# Questions at an Interface: Substitutions in a Nanobody Against Holo-[acyl-carrier-protein] Synthase

The target is holo-[acyl-carrier-protein] synthase from Deinococcus deserti.

Target sequence: MIVAVGHDLIEIERIRRMLLREGPRAQKLFAPCELEYAARLSDPTPSLAARFAAKEAFQKVWPRPHGWRDVWVERERTPDGPFPFTPPVLGFTETIAEEMRERGWVAHLTLTHTKEHASAVVVLEER

Starting nanobody, the first template: QVQLVESGGGLVQAGGSLRLSCVVSGSFSSSDFVGWYRQAPGKQRELVAAIWGEVYSIYVDSVKGRFTISKDNAKKTVYLQMNSLKPEDTADYFCNLVTPTGGDDDVWGQGTQVTVSS

Modelled complex:
Amino acid sequence: MIVAVGHDLIEIERIRRMLLREGPRAQKLFAPCELEYAARLSDPTPSLAARFAAKEAFQKVWPRPHGWRDVWVERERTPDGPFPFTPPVLGFTETIAEEMRERGWVAHLTLTHTKEHASAVVVLEER
Amino acid sequence: QVQLVESGGGLVQAGGSLRLSCVVSGSFSSSDFVGWYRQAPGKQRELVAAIWGEVYSIYVDSVKGRFTISKDNAKKTVYLQMNSLKPEDTADYFCNLVTPTGGDDDVWGQGTQVTVSS
């Protein structure tokens, strides 16, 4: 059963301006794994924008306050699959993960971006 | 435990060049986002340039085309090459590091003075 759906759309240029305004302090919005992934890219801003949108989309479905680093986007290698990595998924701090297990909730994520915008959809499901 | 030491400042005539160095002691990774800031007398500290990963760099508009930020991971050093210097570039220059892996450490160096004479 679907509990909630969250969506966020963001201009990638907003992320670039944030990096200019905040400098290295902008890293505080992202989990270490998100920053490590983005650091491998020639332009990290579409990837960071999509991850920012994912955090915003999750905030719209989650009933409790949380920090920017309490939810993040992960990808895993898929050595035997048709693609080199899994689709992106949400990771959580133990506090959030524990409440999700207690409620029987699962979060689903999809991301996309163009040259100018990034978007994320989060579907919260009760199993 | 991370420390930053800036060097390379000095007095230079307008149109000249300087190269600033920021040596990182302690942990330094390719995912670290390192910035150069400057502060002129009576003004707020402002970002000049920053580098992330191997190749991604950002610059404030007033220095684009004149300044280049780079890093050498083996030497744990971040450079700011400043060309076509102008009197308005006169300031104390500081490097800054925020690590992604843990503590909320906002690490600053003590700065290096750049003075551009006309």
């Amino acid at each position: 059963m679907i509990v909630a759906v969250g969506h966020d759309l963001i201009e990638i240029e907003r992320i670039r301006r944030m990096l200019l305004r905040e400098g290295p302090r902008a890293q505080k919005l992202f989990a270490p794994c998100e920053l490590e992934y983005a650091a491998r890219l020639s332009d990290p801003t579409p990837s960071l924008a999509a991850r920012f949108a994912a955090k915003e989309a999750f905030q719209k479905v989650w009933p409790r306050p949380h920090g920017w680093r309490d939810v993040w986007v992960e990808r895993e290698r898929t050595p035997d699959g048709p693609f080199p990595f899994t689709p992106p998924v949400l990771g959580f701090t133990e506090t959030i993960a524990e409440e999700m297990r207690e409620r029987g909730w699962v979060a689903h994520l999809t991301l996309t971006h163009t040259k100018e915008h990034a978007s994320a959809v989060v579907v919260l499901e009760e199993r | 435990q991370v420390q930053l030491v800036e060097s390379g400042g000095g007095l230079v005539q307008a149109g000249g060049s300087l190269r600033l160095s920021c040596v990182v002691s302690g942990s330094f990774s390719s995912s670290d986002f390192v910035g150069w800031y400057r502060q002129a007398p009576g003004k707020q500290r402002e970002l000049v340039a920053a580098i992330w990963g191997e190749v991604y760099s950002i610059y404030v508009d007033s220095v684009k085309g004149r300044f280049t930020i780079s890093k050498d991971n083996a030497k744990k050093t971040v450079y700011l090459q400043m060309n076509s210097l102008k009197p308005e570039d006169t300031a104390d220059y500081f490097c800054n590091l925020v690590t992604p892996t843990g503590g909320d450490d906002d690490v600053w160096g003590q700065g290096t003075q750049v003075t551009v004479s006309s």

Structures and binding outcomes alike are computed, not measured: each effect is judged from a predicted model of the complex and how well its interface scores.

## F33N

F33 lies in the binder's CDR1. In the template its ring packs against L19, G23, P24 and Q27 of the target, while its backbone hydrogen-bonds to Q27. The substitution puts a polar amide in place of the ring. Predict the outcome of F33N on complex formation with the target.

Prediction: complex formation is disfavoured. The model finds no dependable placement for N33, so its new contacts cannot be read. A likely reason is that a small polar side chain is a poor substitute for a ring among largely nonpolar neighbours. The template keeps F33.

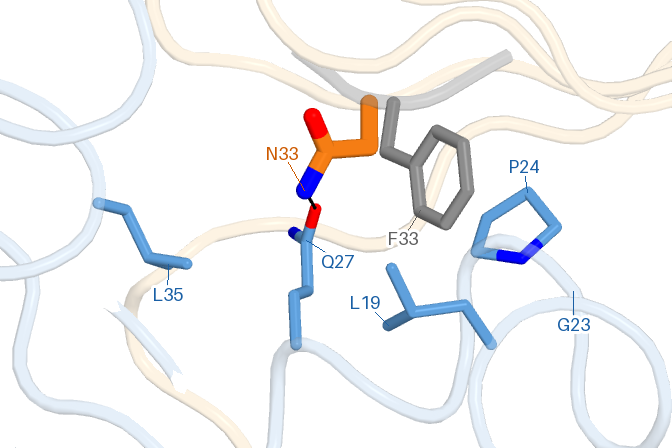
Close-up of F33N, with the old side chain in gray, the new one in orange and target residues including L19, G23, P24 and Q27 in blue. Throughout, dashed lines are the polar contacts of just the one model drawn; only those that persist from model to model count as bonds in the text.

## S31E

S31, also in CDR1, is a small residue resting against E36 of the target. The substitution makes it a longer, negatively charged glutamate. True or false: with S31E, the binder no longer binds the target as well as the template.

Prediction: true, and it binds far less well. The position of E31 is not modelled with confidence. The likely trouble is charge: the new acid arrives where the template's serine meets an acid of the target, and like charges repel. S31 stays.

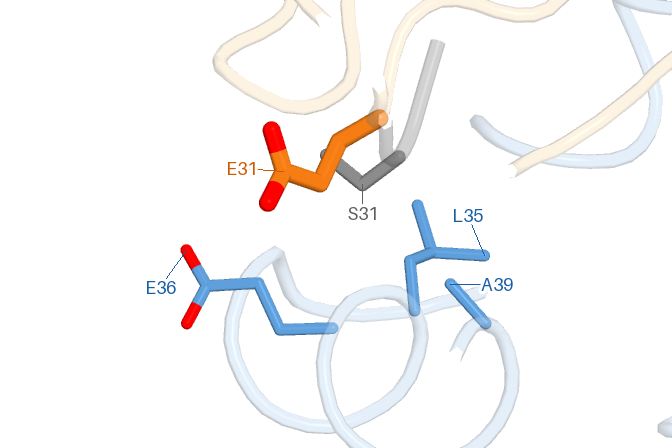
Close-up of S31E, with target residues L35, E36 and A39.

## F33Y with D106E

Two binder residues change together. F33 makes the CDR1 contacts already described, with L19, G23, P24 and Q27. D106, in CDR3, packs on the target's R25 and forms a salt bridge with it. Tyrosine adds a hydroxyl to the ring; glutamate keeps the acid's charge on a longer side chain. Does this pair render the binder less effective at binding the target?

Prediction: yes, much less effective. Neither new side chain is placed reliably, so the model does not show whether the salt bridge to R25 survives. Nor can this design say which substitution does the harm. The template keeps both F33 and D106.

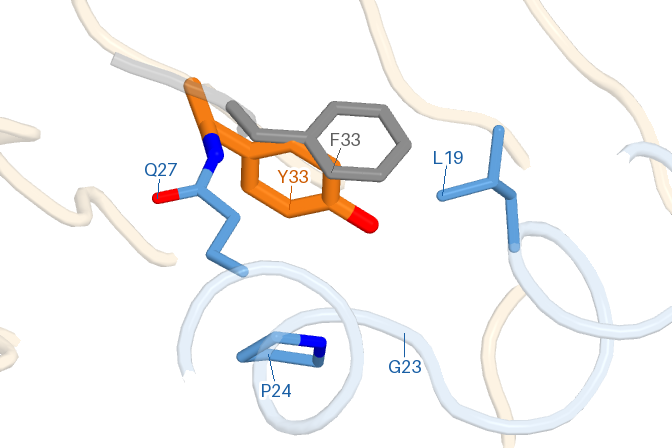
Close-up of F33Y from this pair, with target residues L19, G23, P24 and Q27.

## N96I

N96 sits in CDR3 and makes only slight contact with the target's P24. Isoleucine replaces its polar amide with a branched, nonpolar side chain. Is complex formation with the target favoured or disfavoured by N96I?

Prediction: strongly disfavoured. I96 has no trustworthy position in the model. The template's sparse contacts here do not explain so large a loss; they show only that a residue can matter more than its direct contacts suggest. N96 remains.

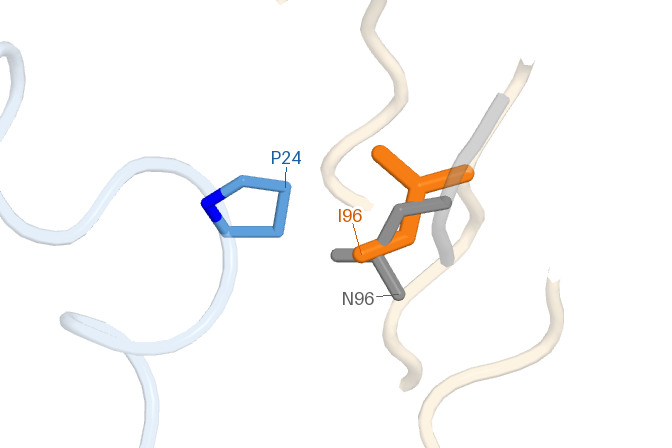
Close-up of N96I, with target residue P24.

## F33Y with I58V

Again two binder residues change. F33 is the CDR1 ring against L19, G23, P24 and Q27. I58, in CDR2, packs on L19 and L20 of the target, and valine shortens it while keeping it nonpolar. Claim: the F33Y and I58V variant and the template bind the target about equally. True or false?

Prediction: false; the variant binds far worse. Neither Y33 nor V58 is confidently placed. Because the two arrive together, the loss cannot yet be assigned to one of them. F33 and I58 both stay in the template.

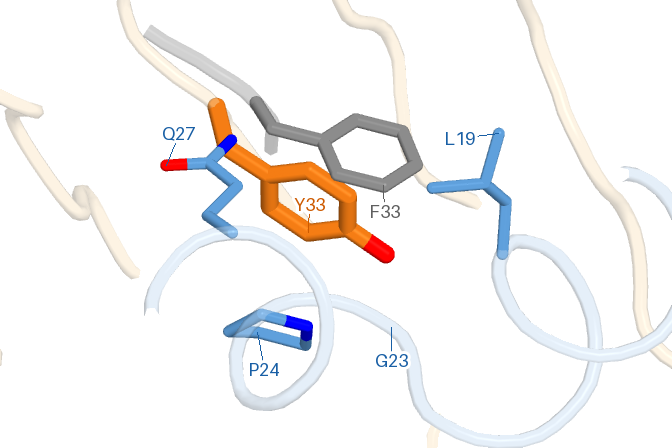
Close-up of F33Y from this pair, with target residues L19, G23, P24 and Q27.

## Y56H with N96W

Y56, in CDR2, packs on the target's L19 and P44. N96, in CDR3, grazes P24. Histidine exchanges the tyrosine ring for a smaller, more polar one, and tryptophan puts a large aromatic group where the asparagine was. Verdict on Y56H with N96W?

Prediction: highly detrimental. The model settles on no clear position for either side chain. Tryptophan's bulk and the loss of tyrosine's larger ring are both possible causes, and this design does not separate them. The template is unchanged.

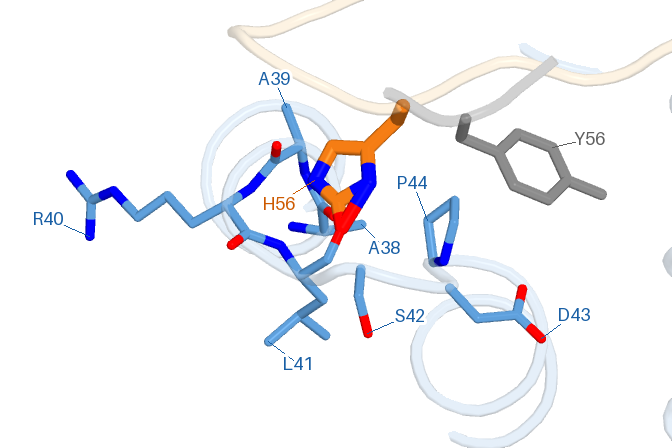
Close-up of Y56H from this pair, with target residues including A38, A39, S42, D43 and P44.

## W52F

W52 is a CDR2 residue whose broad ring system packs on L35, A38, A39, P44 and L48 of the target. Phenylalanine is also aromatic and nonpolar, but smaller. Predict the outcome of W52F on complex formation with the target.

Prediction: complex formation is favoured. F52 keeps L35, A38, A39 and P44, giving up only L48. Elsewhere, the binder's Y56 shifts from L19 to T45 and D104 gains contact with K28, while Y37 loses its hydrogen bond to the backbone of E22 and P100 its contact with L35. Perhaps the smaller ring fits this nonpolar patch with less crowding. W52F is carried forward: the template now has F52.

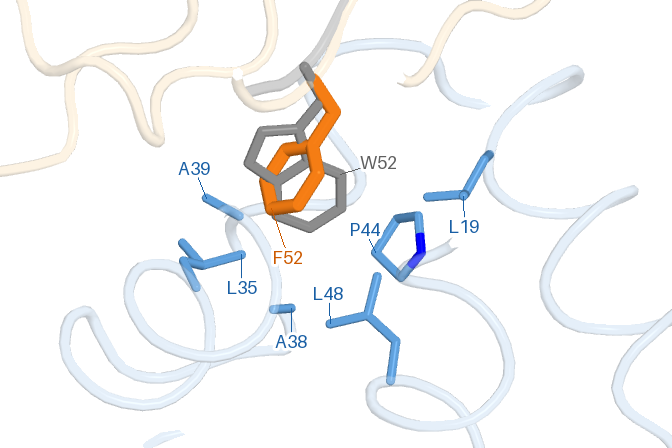
Close-up of W52F, with target residues L19, L35, A38, A39, P44 and L48.

## F33Y

Here the tyrosine comes alone, on the template carrying F52. F33 still packs on L19, G23, P24 and Q27 of the target, with its backbone hydrogen-bonded to Q27. True or false: with F33Y, the binder no longer binds the target as well as the template.

Prediction: true, it binds far less well. Y33 is not confidently positioned. The single added hydroxyl is probably unwelcome, since it brings both polarity and size to a spot that holds a plain ring. This also shows that F33Y is enough to cause a large loss without a partner. F33 stays.

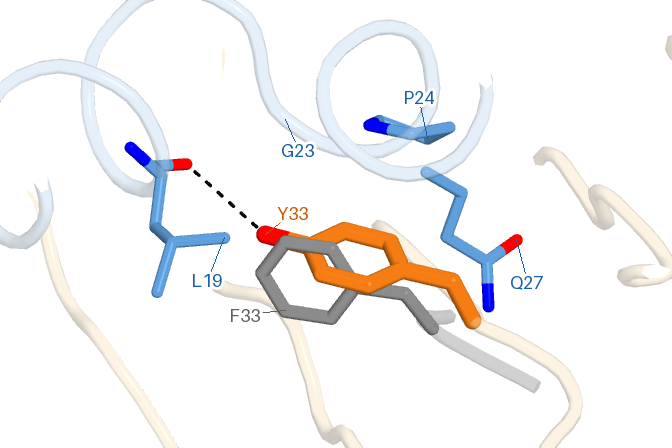
Close-up of F33Y, with target residues L19, G23, P24 and Q27.

## F33P

The same CDR1 position, with the same contacts to L19, G23, P24 and Q27 and the same backbone hydrogen bond to Q27, now receives proline, which is nonpolar but compact and rigid. Does F33P render the binder less effective at binding the target?

Prediction: yes, less effective. P33 still packs on P24 and Q27, but the backbone hydrogen bond is gone. The binder's F52 also moves, gaining L19 and G23 while losing L35, A38 and A39. The missing hydrogen bond and the displaced F52 plausibly account for the loss. The template keeps F33.

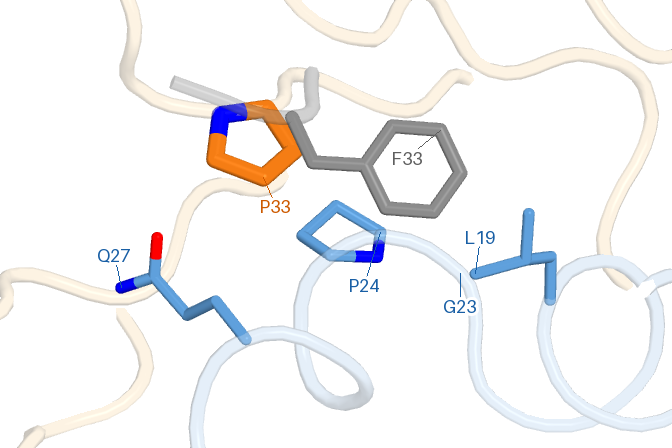
Close-up of F33P, with target residues L19, G23, P24 and Q27.

## G35D

G35, in CDR1, has no side chain and only brushes the target's P24. Aspartate adds both bulk and a negative charge. Is complex formation with the target favoured or disfavoured by G35D?

Prediction: strongly disfavoured. No confident position emerges for D35. A charged group beside a nonpolar proline, where there was previously no side chain at all, is the likely problem. G35 is retained.

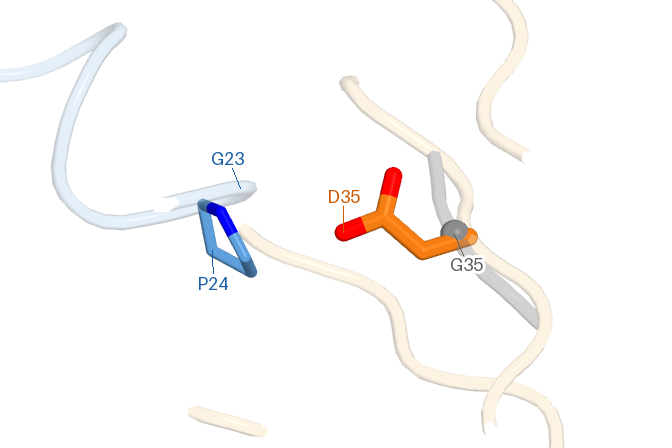
Close-up of G35D, with target residues G23 and P24.

## N96S

N96 of CDR3, in slight contact with P24 of the target, becomes serine: still polar, but smaller. Claim: the N96S variant and the template bind the target about equally. True or false?

Prediction: false; the variant binds worse. S96 touches P24 as lightly as asparagine does, and the binder's V98 even gains packing on Q27. These contacts do not explain the decline. N96 stays.

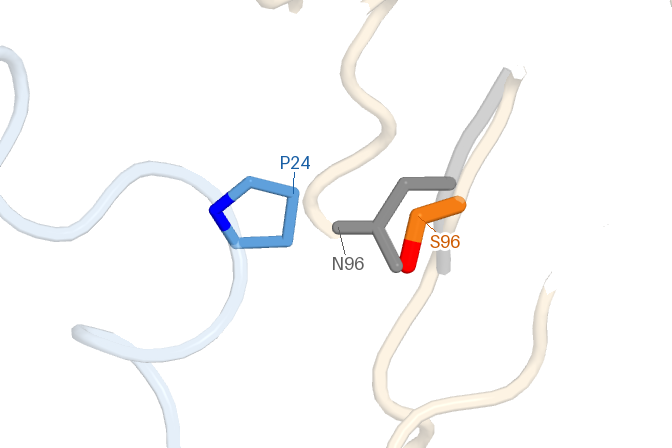
Close-up of N96S, with target residue P24.

## I58V

I58 of CDR2 packs on the target's L19 and L20. Valine now replaces it with no second substitution alongside. Verdict on I58V?

Prediction: neutral. V58 keeps L20 but loses L19, as might be expected of a shorter side chain, and the cost is too small to register. With no clear gain, the template keeps I58.

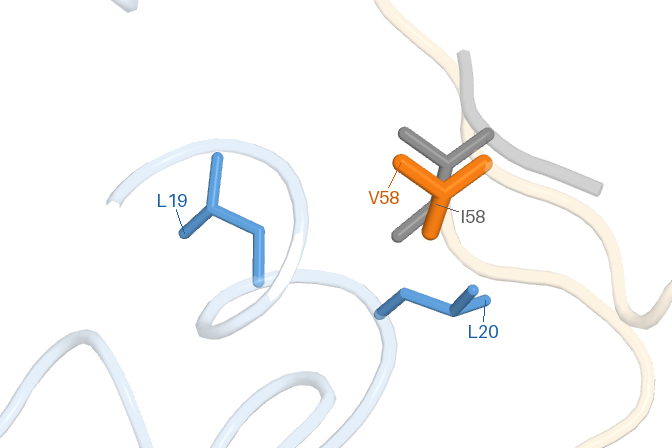
Close-up of I58V, with target residues L19 and L20.

## V98M

V98, in CDR3, packs on P24, R25 and K28 of the target, and its backbone hydrogen-bonds to Q27. Methionine is nonpolar too, but longer and more flexible. Predict the outcome of V98M on complex formation with the target.

Prediction: complex formation is strongly disfavoured. M98 is not placed with confidence. Since polarity hardly changes, the extra length is the likelier culprit. V98 stays.

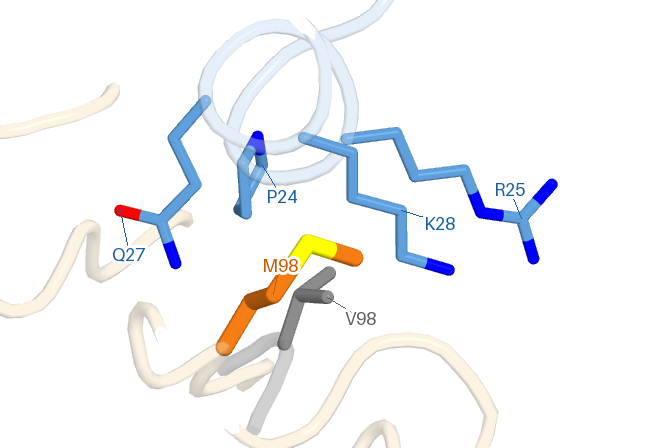
Close-up of V98M, with target residues P24, R25, Q27 and K28.

## I58L

Back to CDR2, where I58 packs on L19 and L20 of the target. Leucine has the same number of carbons, branched at a different point. True or false: with I58L, the binder no longer binds the target as well as the template.

Prediction: false; it binds better. L58 keeps both leucine contacts. Elsewhere, the binder's N96 now packs on P24, while D104 loses a backbone hydrogen bond to K28. Leucine's shape may simply suit this greasy spot better. I58L joins W52F in the template.

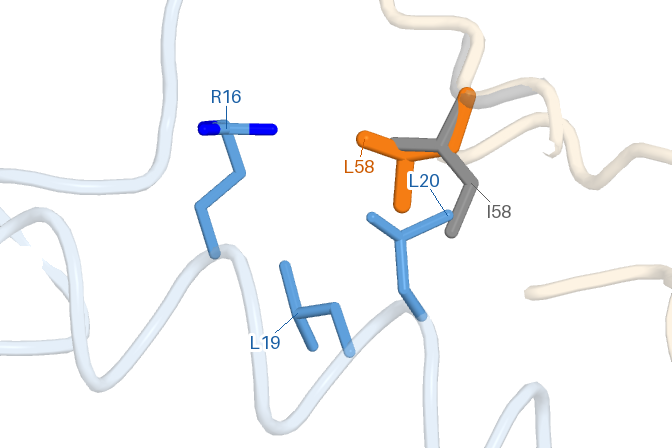
Close-up of I58L, with target residues R16, L19 and L20.

## F33I with V55R

F33 makes its familiar contacts with L19, G23, P24 and Q27 of the target, plus the backbone hydrogen bond to Q27. V55, in CDR2, packs on S42. Isoleucine replaces a ring with a branched nonpolar chain; arginine brings length and positive charge. Does this pair render the binder less effective at binding the target?

Prediction: no, more effective. I33 keeps P24, Q27 and the hydrogen bond, but not L19 or G23. R55 only skims S42. The binder's S31 gains L35, while N96 loses P24 and V98 loses K28. The gain belongs to the pair, as neither substitution is tested alone. Both are carried forward.

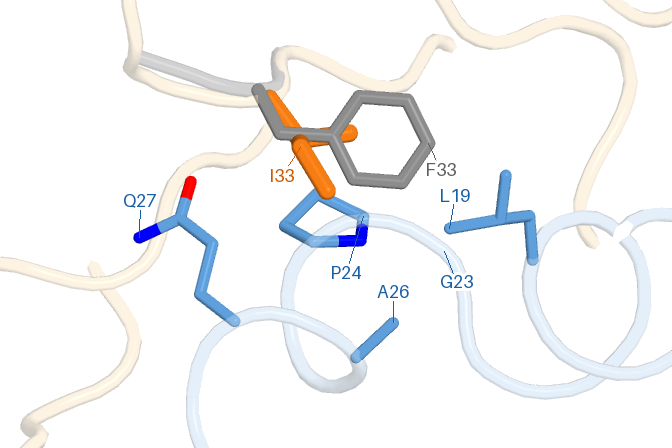
Close-up of F33I from this pair, with target residues L19, G23, P24, A26 and Q27.

## The final design

The best design combines W52F, I58L, F33I and V55R, and is predicted to bind far better than the starting nanobody.

Final sequence: QVQLVESGGGLVQAGGSLRLSCVVSGSFSSSDIVGWYRQAPGKQRELVAAIFGERYSLYVDSVKGRFTISKDNAKKTVYLQMNSLKPEDTADYFCNLVTPTGGDDDVWGQGTQVTVSS

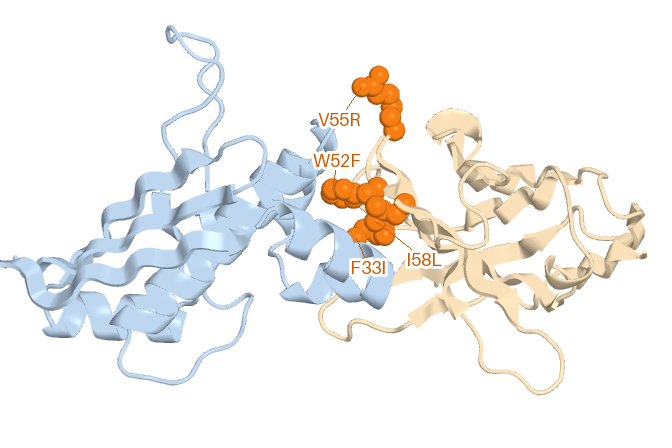
The whole final complex, target in pale blue and binder in pale orange, with the side chains that differ from the start as orange spheres.

## What this target wants from a binder

The predictions favor a nonpolar core with charge at its edge. At position 52, phenylalanine does better than tryptophan against the target's L35, A38, A39 and P44. At 58, leucine is preferred against L19 and L20, with isoleucine and valine about level behind it.

Position 33 favors a nonpolar side chain that keeps the backbone hydrogen bond to Q27. Phenylalanine serves, and isoleucine does so in company with V55R; asparagine, tyrosine and proline all lose ground. Valine suits 98, where methionine fails.

Acids belong opposite the target's bases: in the final model D106 pairs with R25, and D104 with R69. Whether glutamate could replace D106 stays open, because it was tried only beside the harmful F33Y. Acids are best avoided at 31, near E36, and at 35, where glycine is favored.

Asparagine is the safest choice at 96: isoleucine and serine each do worse, and tryptophan fails alongside Y56H, though the contacts do not say why. That pairing also leaves histidine at 56 unjudged, so the tyrosine, which packs on D43, P44 and T45 in the final model, is best kept.